Designing a nanobody against a Streptomyces DUF4265 domain-containing protein

The target is a DUF4265 domain-containing protein from Streptomyces: MESQQGATADEVVAVTPVDDGHYLVRLSPGFCRGIAAGDVIAYDERNKSARVVERGGNIAVQVFHARVPADVIESFKGNAATIGGRVDGELESLVVLTFPVRVGFPSIESLLATLPEDGVEWEYGNVFDEQGEPLTWWKDIA

The starting nanobody, numbered sequentially along its chain, is: EVQLVESGGGLVQAGGSLRLSCVASGITSTMSNPAWYRQPPGNERDWVATIRRIRTYYADSVKGRFTVSRDNAKNTLYLQMNSLEPEDTATYYCWDLSSDIWGQGTLVTVSS

In silico complex, binder last:
Amino acid sequence: MESQQGATADEVVAVTPVDDGHYLVRLSPGFCRGIAAGDVIAYDERNKSARVVERGGNIAVQVFHARVPADVIESFKGNAATIGGRVDGELESLVVLTFPVRVGFPSIESLLATLPEDGVEWEYGNVFDEQGEPLTWWKDIA
Amino acid sequence: EVQLVESGGGLVQAGGSLRLSCVASGITSTMSNPAWYRQPPGNERDWVATIRRIRTYYADSVKGRFTVSRDNAKNTLYLQMNSLEPEDTATYYCWDLSSDIWGQGTLVTVSS
């Protein structure tokens, strides 16, 4: 599905058809990059790729953790909810969060800073392009 | 309030090197996902490099010649520029994702 080949049978992205070849993303994916819940995407079956047609106004965050106590992770998820985030996916070592853009990067990052530095890595799923250049789509929505 | 101040620009001959600094100050002095941009005279601002936690990313035009790094203890972002070319002449800006704040810029002029 995605150009990076992150969409597998195990991570098939939950979507709702909205037009011919266009789909609404229901949940931010854990491995596919470039999209988040609320985006409308166009799927090219020939190339097995997707592109964003319309941004849904959400920031996706993929939090990979190892050897972090479960109560710390549960507390983190609860704190995410208090600032307007939600958990869209979870594996033993991965939590996928979705935040409306209005939450703001400072609030999201203050929350992420509460996790232990050792054993935790996190990435934005839809803030940078494949080259690592910052995107700007959220500035147009605000 | 966060402020970003770039320094280290100047005149250098082609083939030379410069090291730019960007110091963050204010209540929150840790830059989140900082980046370097540059604006050549009469042109639009172009992305140069990003550092995300510990990973670094570069525009193709500077890859292998420029190195971005940071010193969190000094709240400073660096850009080491080697093998400079006249096309690198620009005002260089630092930027931080979390604060969405730009510095005032530092001018780099590369003469042939």

Every structure and outcome here is a computer prediction, and none is a laboratory measurement.

Does N33S+R52T+S98A tighten or loosen the modelled complex? It tightens it, and becomes the best design so far. In the binder's CDR2, Arg52 forms a salt bridge with target Glu123 but also lies near the positively charged target Arg33. Thr52 gives up both and stays against target Phe128, so relief of charge repulsion may help. In CDR1, Ser33 only grazes Phe128, where Asn33 packed, while Ala98 in CDR3 settles against target Pro106. The three substitutions are carried forward together, and none can be credited alone.

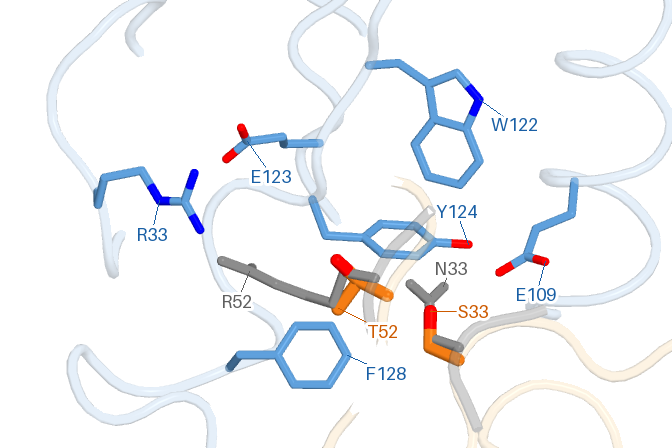
R52T and N33S near target Arg33, Glu123 and Phe128, with old side chains gray, new ones orange and target residues blue. Only one of the repeated predictions is pictured each time, with dashes for its possible hydrogen bonds; a bond that most other predictions lack is treated as absent in the text.

Is R55H+L97V+A98L worth making? Not for binding, as little change is expected. The binder's His55 loses the salt bridge that Arg55 makes with target Glu123. Binder Leu97 nestles among target Phe105, Tyr124, Val127 and Trp138, and the shorter valine keeps only Phe105. Added packing by Leu98 on target Phe105 and Glu109, with new hydrogen bonds elsewhere, may offset these losses. The set is not kept.

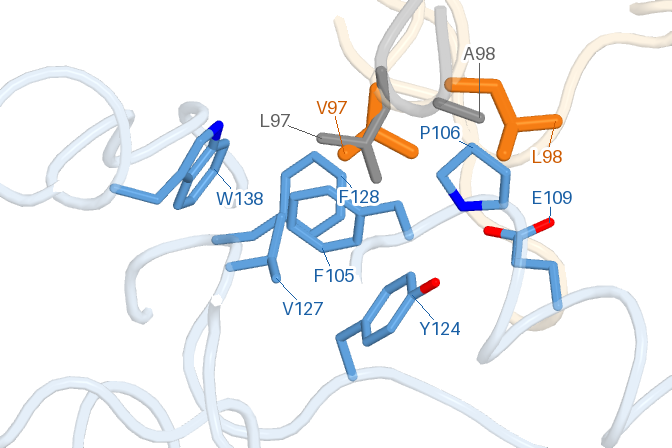
L97V and A98L with target Phe105, Glu109, Tyr124, Val127 and Trp138.

Does S99Y compromise predicted binding relative to the best design so far? No, it roughly matches it. Neither serine nor tyrosine at this CDR3 position makes a lasting contact with the target, so the ring seems to have nothing to offer. Ser99 stays.

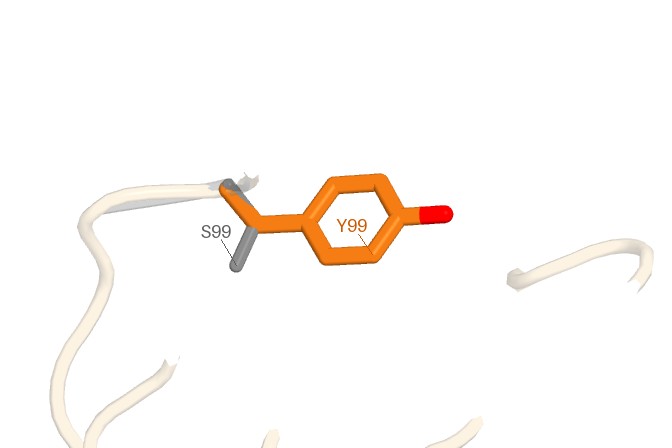
S99Y, with no target residue near enough to be drawn.

Would the R53Q+I54L+L97S variant lose grip on the target? Yes, its predicted grip is far weaker, and it cannot be placed reliably. Before the change, binder Arg53 and Ile54 rest on the target strand at Trp122 and Glu123. A small polar serine is a poor match for the hydrophobic cluster around binder Leu97, which makes L97S a plausible cause, though the step does not isolate it.

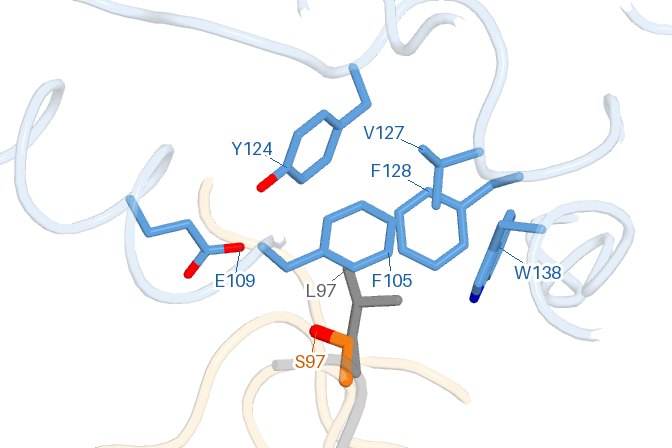
L97S laid onto the earlier design's pose, among target Phe105, Tyr124, Val127 and Trp138.

Does S32D+R55P+A98T disrupt the binder's modelled association with the target? Yes, severely, and the binder shifts position. Its Asp32 brings a negative charge up to target Glu109, which Ser32 only brushed, and Pro55 loses the salt bridge to target Glu123. Binder Thr98 gains a hydrogen bond to Glu109, but this does not rescue the variant. Charge repulsion and the constraint proline puts on CDR2 may both contribute.

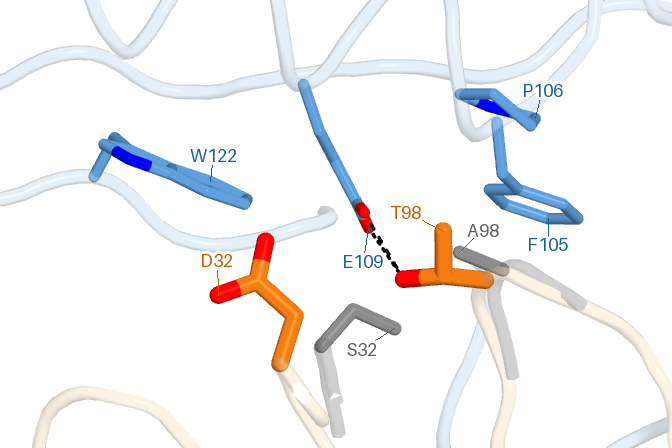
A98T and S32D near target Pro106, Glu109 and Trp122.

Does S33R+T50R+L97Y tighten or loosen the predicted complex? It loosens it greatly, leaving no trustworthy binding position. In the best design so far, binder Thr50 lies against target Phe128 and hydrogen bonds to the backbone of target Gly132. Ser33 is also beside Phe128, and Leu97 occupies the hydrophobic cluster. All three replacements are larger, so crowding is a reasonable guess.

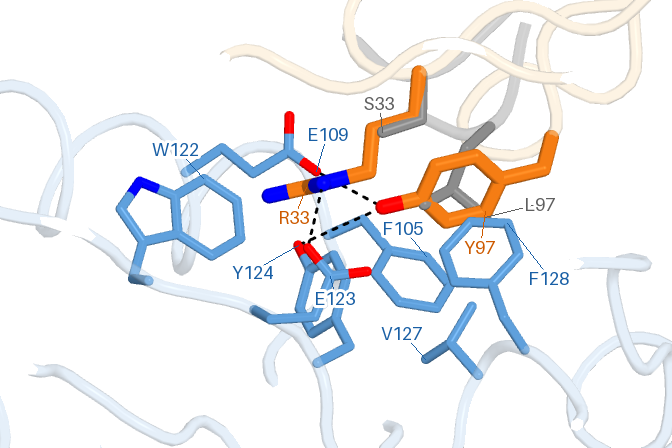
L97Y and S33R with target Phe105, Glu109, Tyr124 and Phe128.

Would R53H+Y57D be worthwhile? Probably not, since predicted binding stays about level. The binder's His53 keeps the contact with target Trp122 and adds a hydrogen bond to its backbone, while binder Arg55 loses its salt bridge. Asp57 lies on target Gln131 and Gly132 just as Tyr57 does, suggesting that this loop does not require an aromatic partner. Neither substitution is kept.

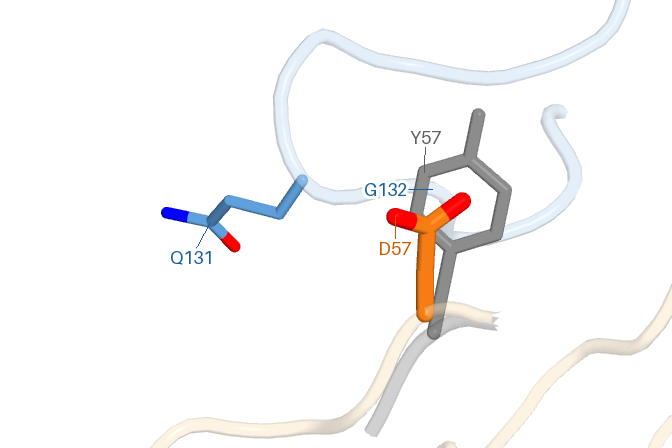
Y57D beside target Gln131 and Gly132.

Does S32T+Y57F compromise binding in the model? Yes, it does. Binder Thr32 packs on target Glu109 more fully than serine does, and Phe57 retains the contacts with target Gln131 and Gly132. The pair adds a methyl group and removes a hydroxyl, and the contacts do not explain the decline.

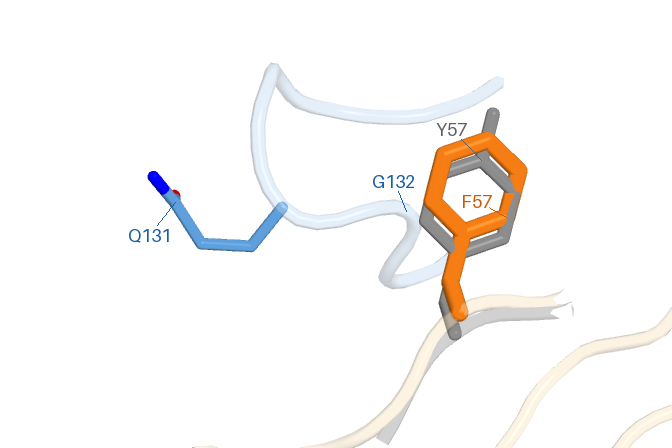
Y57F beside target Gln131 and Gly132.

If S32F+I54L were made, would the binder lose grip? Yes, its grip is predicted to loosen. Binder Phe32 reaches target Glu109 and Trp122, and Leu54 adds target Glu121 to the Glu123 contact that isoleucine makes. Touching more of the target does not ensure a better design. The rigid ring or the differently branched leucine may fit awkwardly, but the contacts cannot settle this.

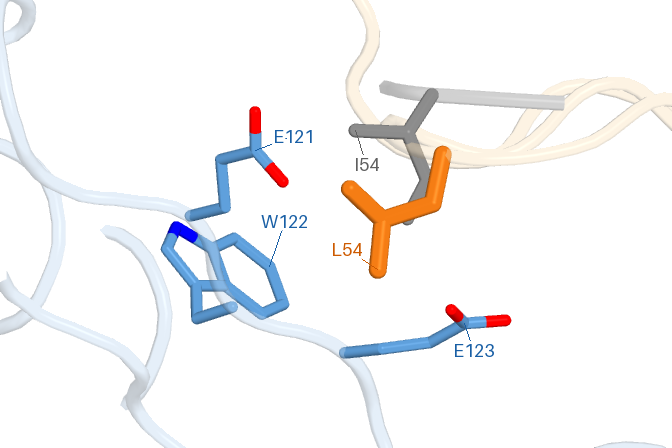
I54L along target Glu121, Trp122 and Glu123.

Does R53G disrupt the predicted association? Yes, it weakens it. Binder Arg53 packs against target Trp122, whereas glycine, with no side chain, hardly meets it. A hydrogen bond from binder Ser32 to target Glu109 appears, along with small changes in packing elsewhere. In this design, leaving the tryptophan less covered seems to cost more than those adjustments return.

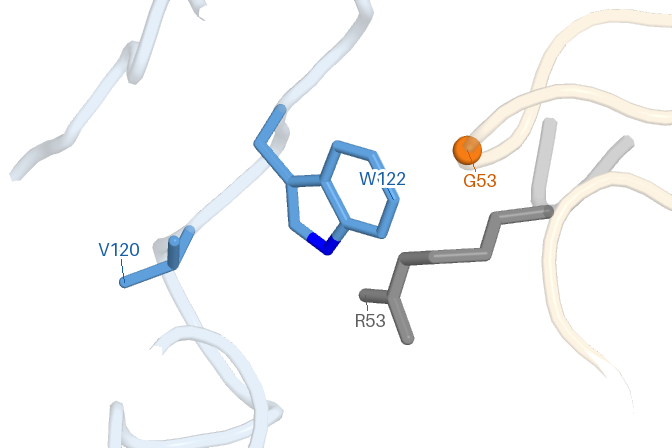
R53G near target Val120 and Trp122.

In the model, does S32L+P34V tighten or loosen the complex? It tightens it, and both CDR1 substitutions are carried forward. Binder Leu32 spans Glu109 on the target helix and Trp122 on the strand, perhaps fitting there more easily than phenylalanine. Val34, like the proline before it, has no stable target contact, but it could alter the loop's shape. Elsewhere, binder Thr30 gains a hydrogen bond to target Glu109, Arg53 gains one to the backbone of target Val120, and Ala35 meets target Pro134. The share due to each substitution is unknown.

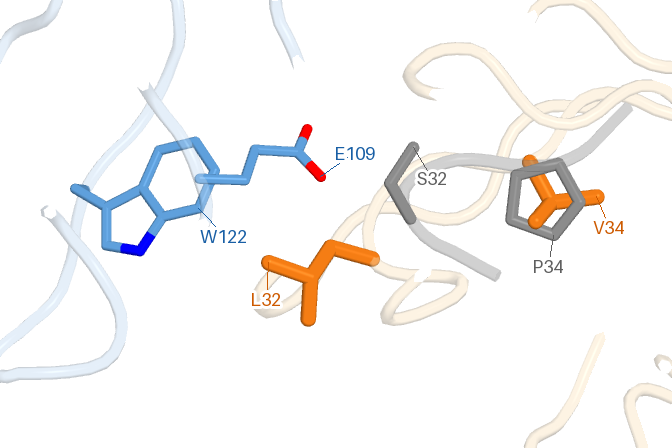
S32L and P34V with target Glu109 and Trp122.

Is there anything to gain from S33F+Y57L? No real change in binding is expected, and the pair is set aside. Binder Phe33 packs on target Glu109, Trp122, Tyr124 and Phe128, where serine has only glancing contacts, and Leu57 keeps target Gln131 and Gly132. The binder also loses the Arg53 hydrogen bond and the contact of Ala98 with target Phe105, which may cancel the extra packing.

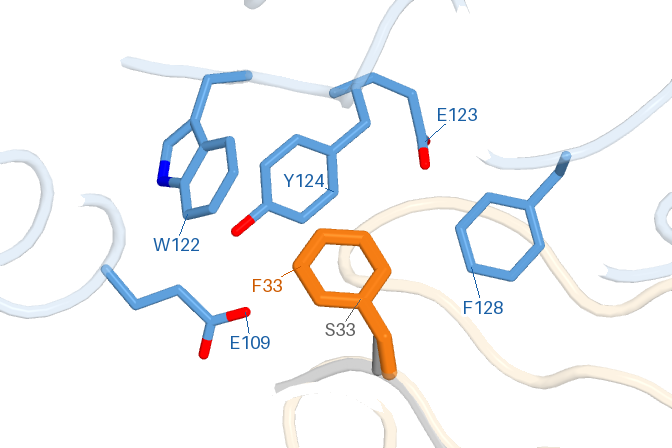
S33F among target Glu109, Trp122, Tyr124 and Phe128.

Does A35Y+R53K compromise computed binding relative to the best design so far? Yes, it falls short. Binder Tyr35 reaches target Phe128 as well as Pro134, and Lys53 keeps the backbone hydrogen bond to target Val120 while adding one to Glu117. Despite these and other gains, binder Thr30 loses its bond to target Glu109, and framework Trp47 loses target Gln131. The bulky tyrosine may be nudging the binder out of place.

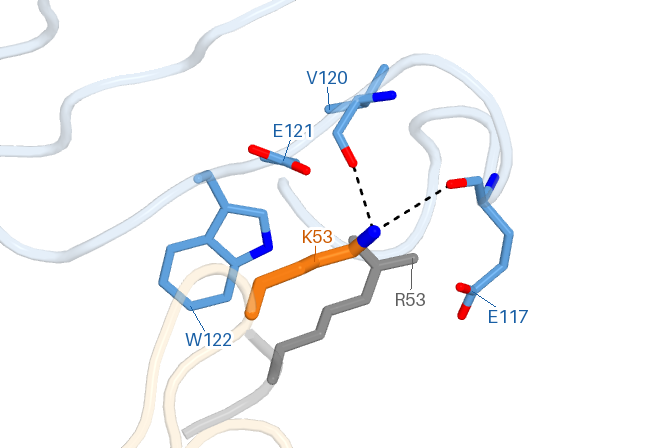
R53K near target Glu117, Val120 and Glu121.

Would S33R+A98D cost the binder its grip? Yes, the predicted loss is large, and no dependable arrangement emerges. Aspartate replaces a binder alanine that rests on target Phe105, putting a negative charge near an oily ring and the acidic target Glu109. Arginine at binder position 33 again accompanies a collapse, possibly because it suits the aromatic surroundings poorly, though it has never been tried alone.

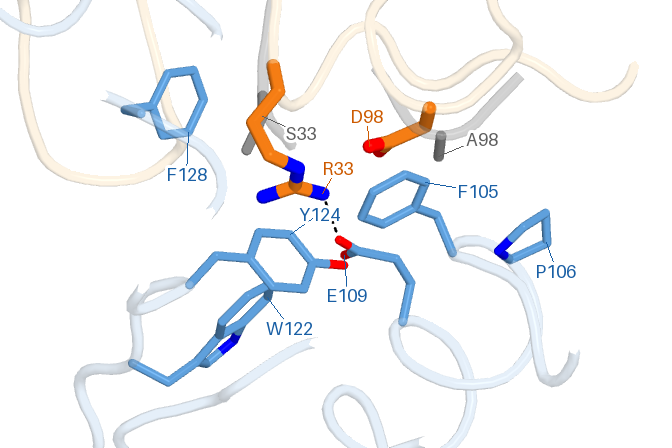
S33R and A98D with target Phe105, Glu109, Tyr124 and Phe128.

Does S33G+Y57E disrupt association in the model? Yes, heavily. Binder Gly33 loses serine's light contacts, while Glu57 still lies on target Gln131 and Gly132. Binder Thr30 and Ala98 both lose contacts with the target helix. Glycine may make CDR1 too flexible, and since aspartate was tolerated at position 57 in an earlier pair, negative charge alone is a weak explanation.

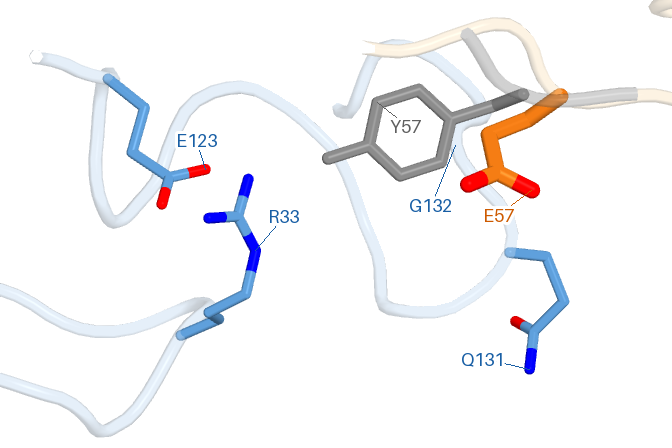
Y57E near target Arg33, Gln131 and Gly132.

Does S33L+R53Y+A98K make the modelled complex tighter or looser? It makes it looser. Binder Leu33 packs on target Tyr124 and Phe128, Tyr53 lies on target Glu121 and Trp122, and Lys98 forms a salt bridge with target Glu109. In exchange, the hydrogen bonds from binder positions 30 and 53 disappear, as does the contact of position 98 with target Phe105. These losses seem to outweigh the new contacts.

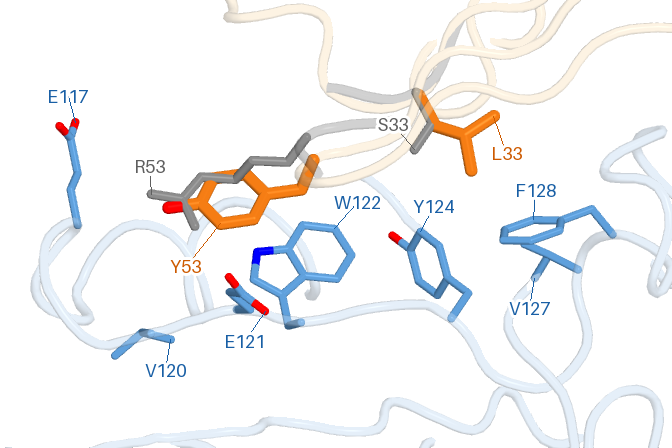
R53Y and S33L with target Glu121, Trp122, Tyr124 and Phe128.

Is I54S worth a try? Not for binding, which is predicted to stay much the same. Binder Ser54 keeps the contact with target Glu121 and adds a hydrogen bond to the backbone of target Trp122, while binder Arg53 loses its own backbone bond. The position appears not to need a hydrophobic side chain, but Ile54 is retained.

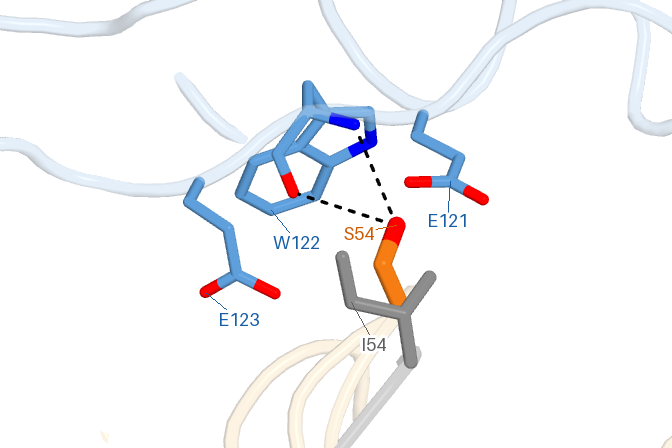
I54S along target Glu121, Trp122 and Glu123.

Does R53G compromise predicted binding in the present best design so far? No, it improves it and is kept. Binder Gly53 gives up the hydrogen bond to target Val120, but Leu32 now also reaches target Leu112 and Ala113, and Ser33 hydrogen bonds to target Glu109. Binder Arg55 no longer sits close to the like-charged target Arg33. The same substitution was unfavorable before S32L+P34V. With Leu32 covering target Trp122, the arginine may be dispensable, and removing it may let CDR1 settle against the helix.

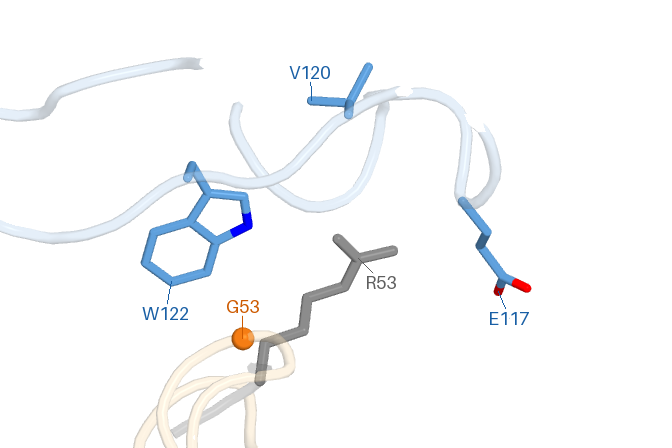
R53G near target Glu117, Val120 and Trp122.

The best design overall carries S32L+N33S+P34V+R52T+R53G+S98A. It is predicted to bind far better than the starting nanobody, with a confidently modelled interface.

Its sequence is: EVQLVESGGGLVQAGGSLRLSCVASGITSTMLSVAWYRQPPGNERDWVATITGIRTYYADSVKGRFTVSRDNAKNTLYLQMNSLEPEDTATYYCWDLASDIWGQGTLVTVSS

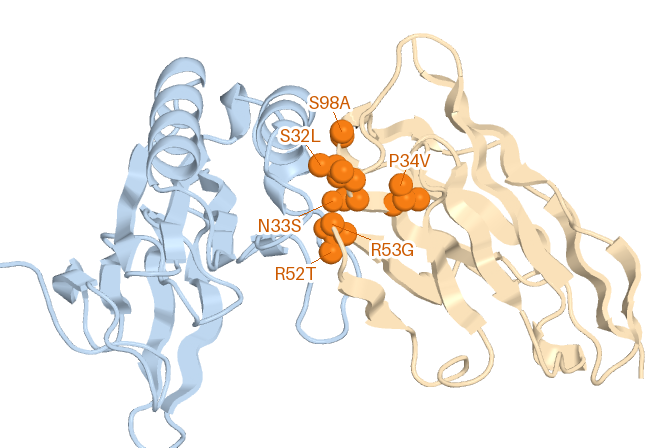
The whole final complex, with the target pale blue, the binder pale orange and the side chains that differ from the start shown as orange spheres.

For this target, the predictions favor hydrophobic side chains of moderate size at two binder positions: Leu97 among target Phe105, Tyr124, Val127 and Trp138, and Leu32, together with Val34, reaching from the target helix to Trp122. Small residues suit the neighboring positions, with Ala98 on target Phe105 and Pro106, and Thr30 and Ser33 hydrogen bonding to target Glu109. Binder Thr50 and Thr52 cover target Phe128, while Ala35, Tyr37, Trp47 and Trp95 gather around target Pro134. Opposite charges pair binder Arg55 with target Glu121 and Glu123, and binder Asp100 with target Lys139. Binder positions 54, 57 and 99 tolerate some variety, and glycine at 53 is favored only once S32L+P34V is present.

The predictions argue against aspartate at binder positions 32 or 98 near target Glu109, arginine or glycine at 33, arginine at 50, proline at 55, and serine or tyrosine at 97, although each of these was tried only in combination. They also caution against adding bulk merely to touch more of the target, and against assuming that a substitution will act the same way after its neighbors change.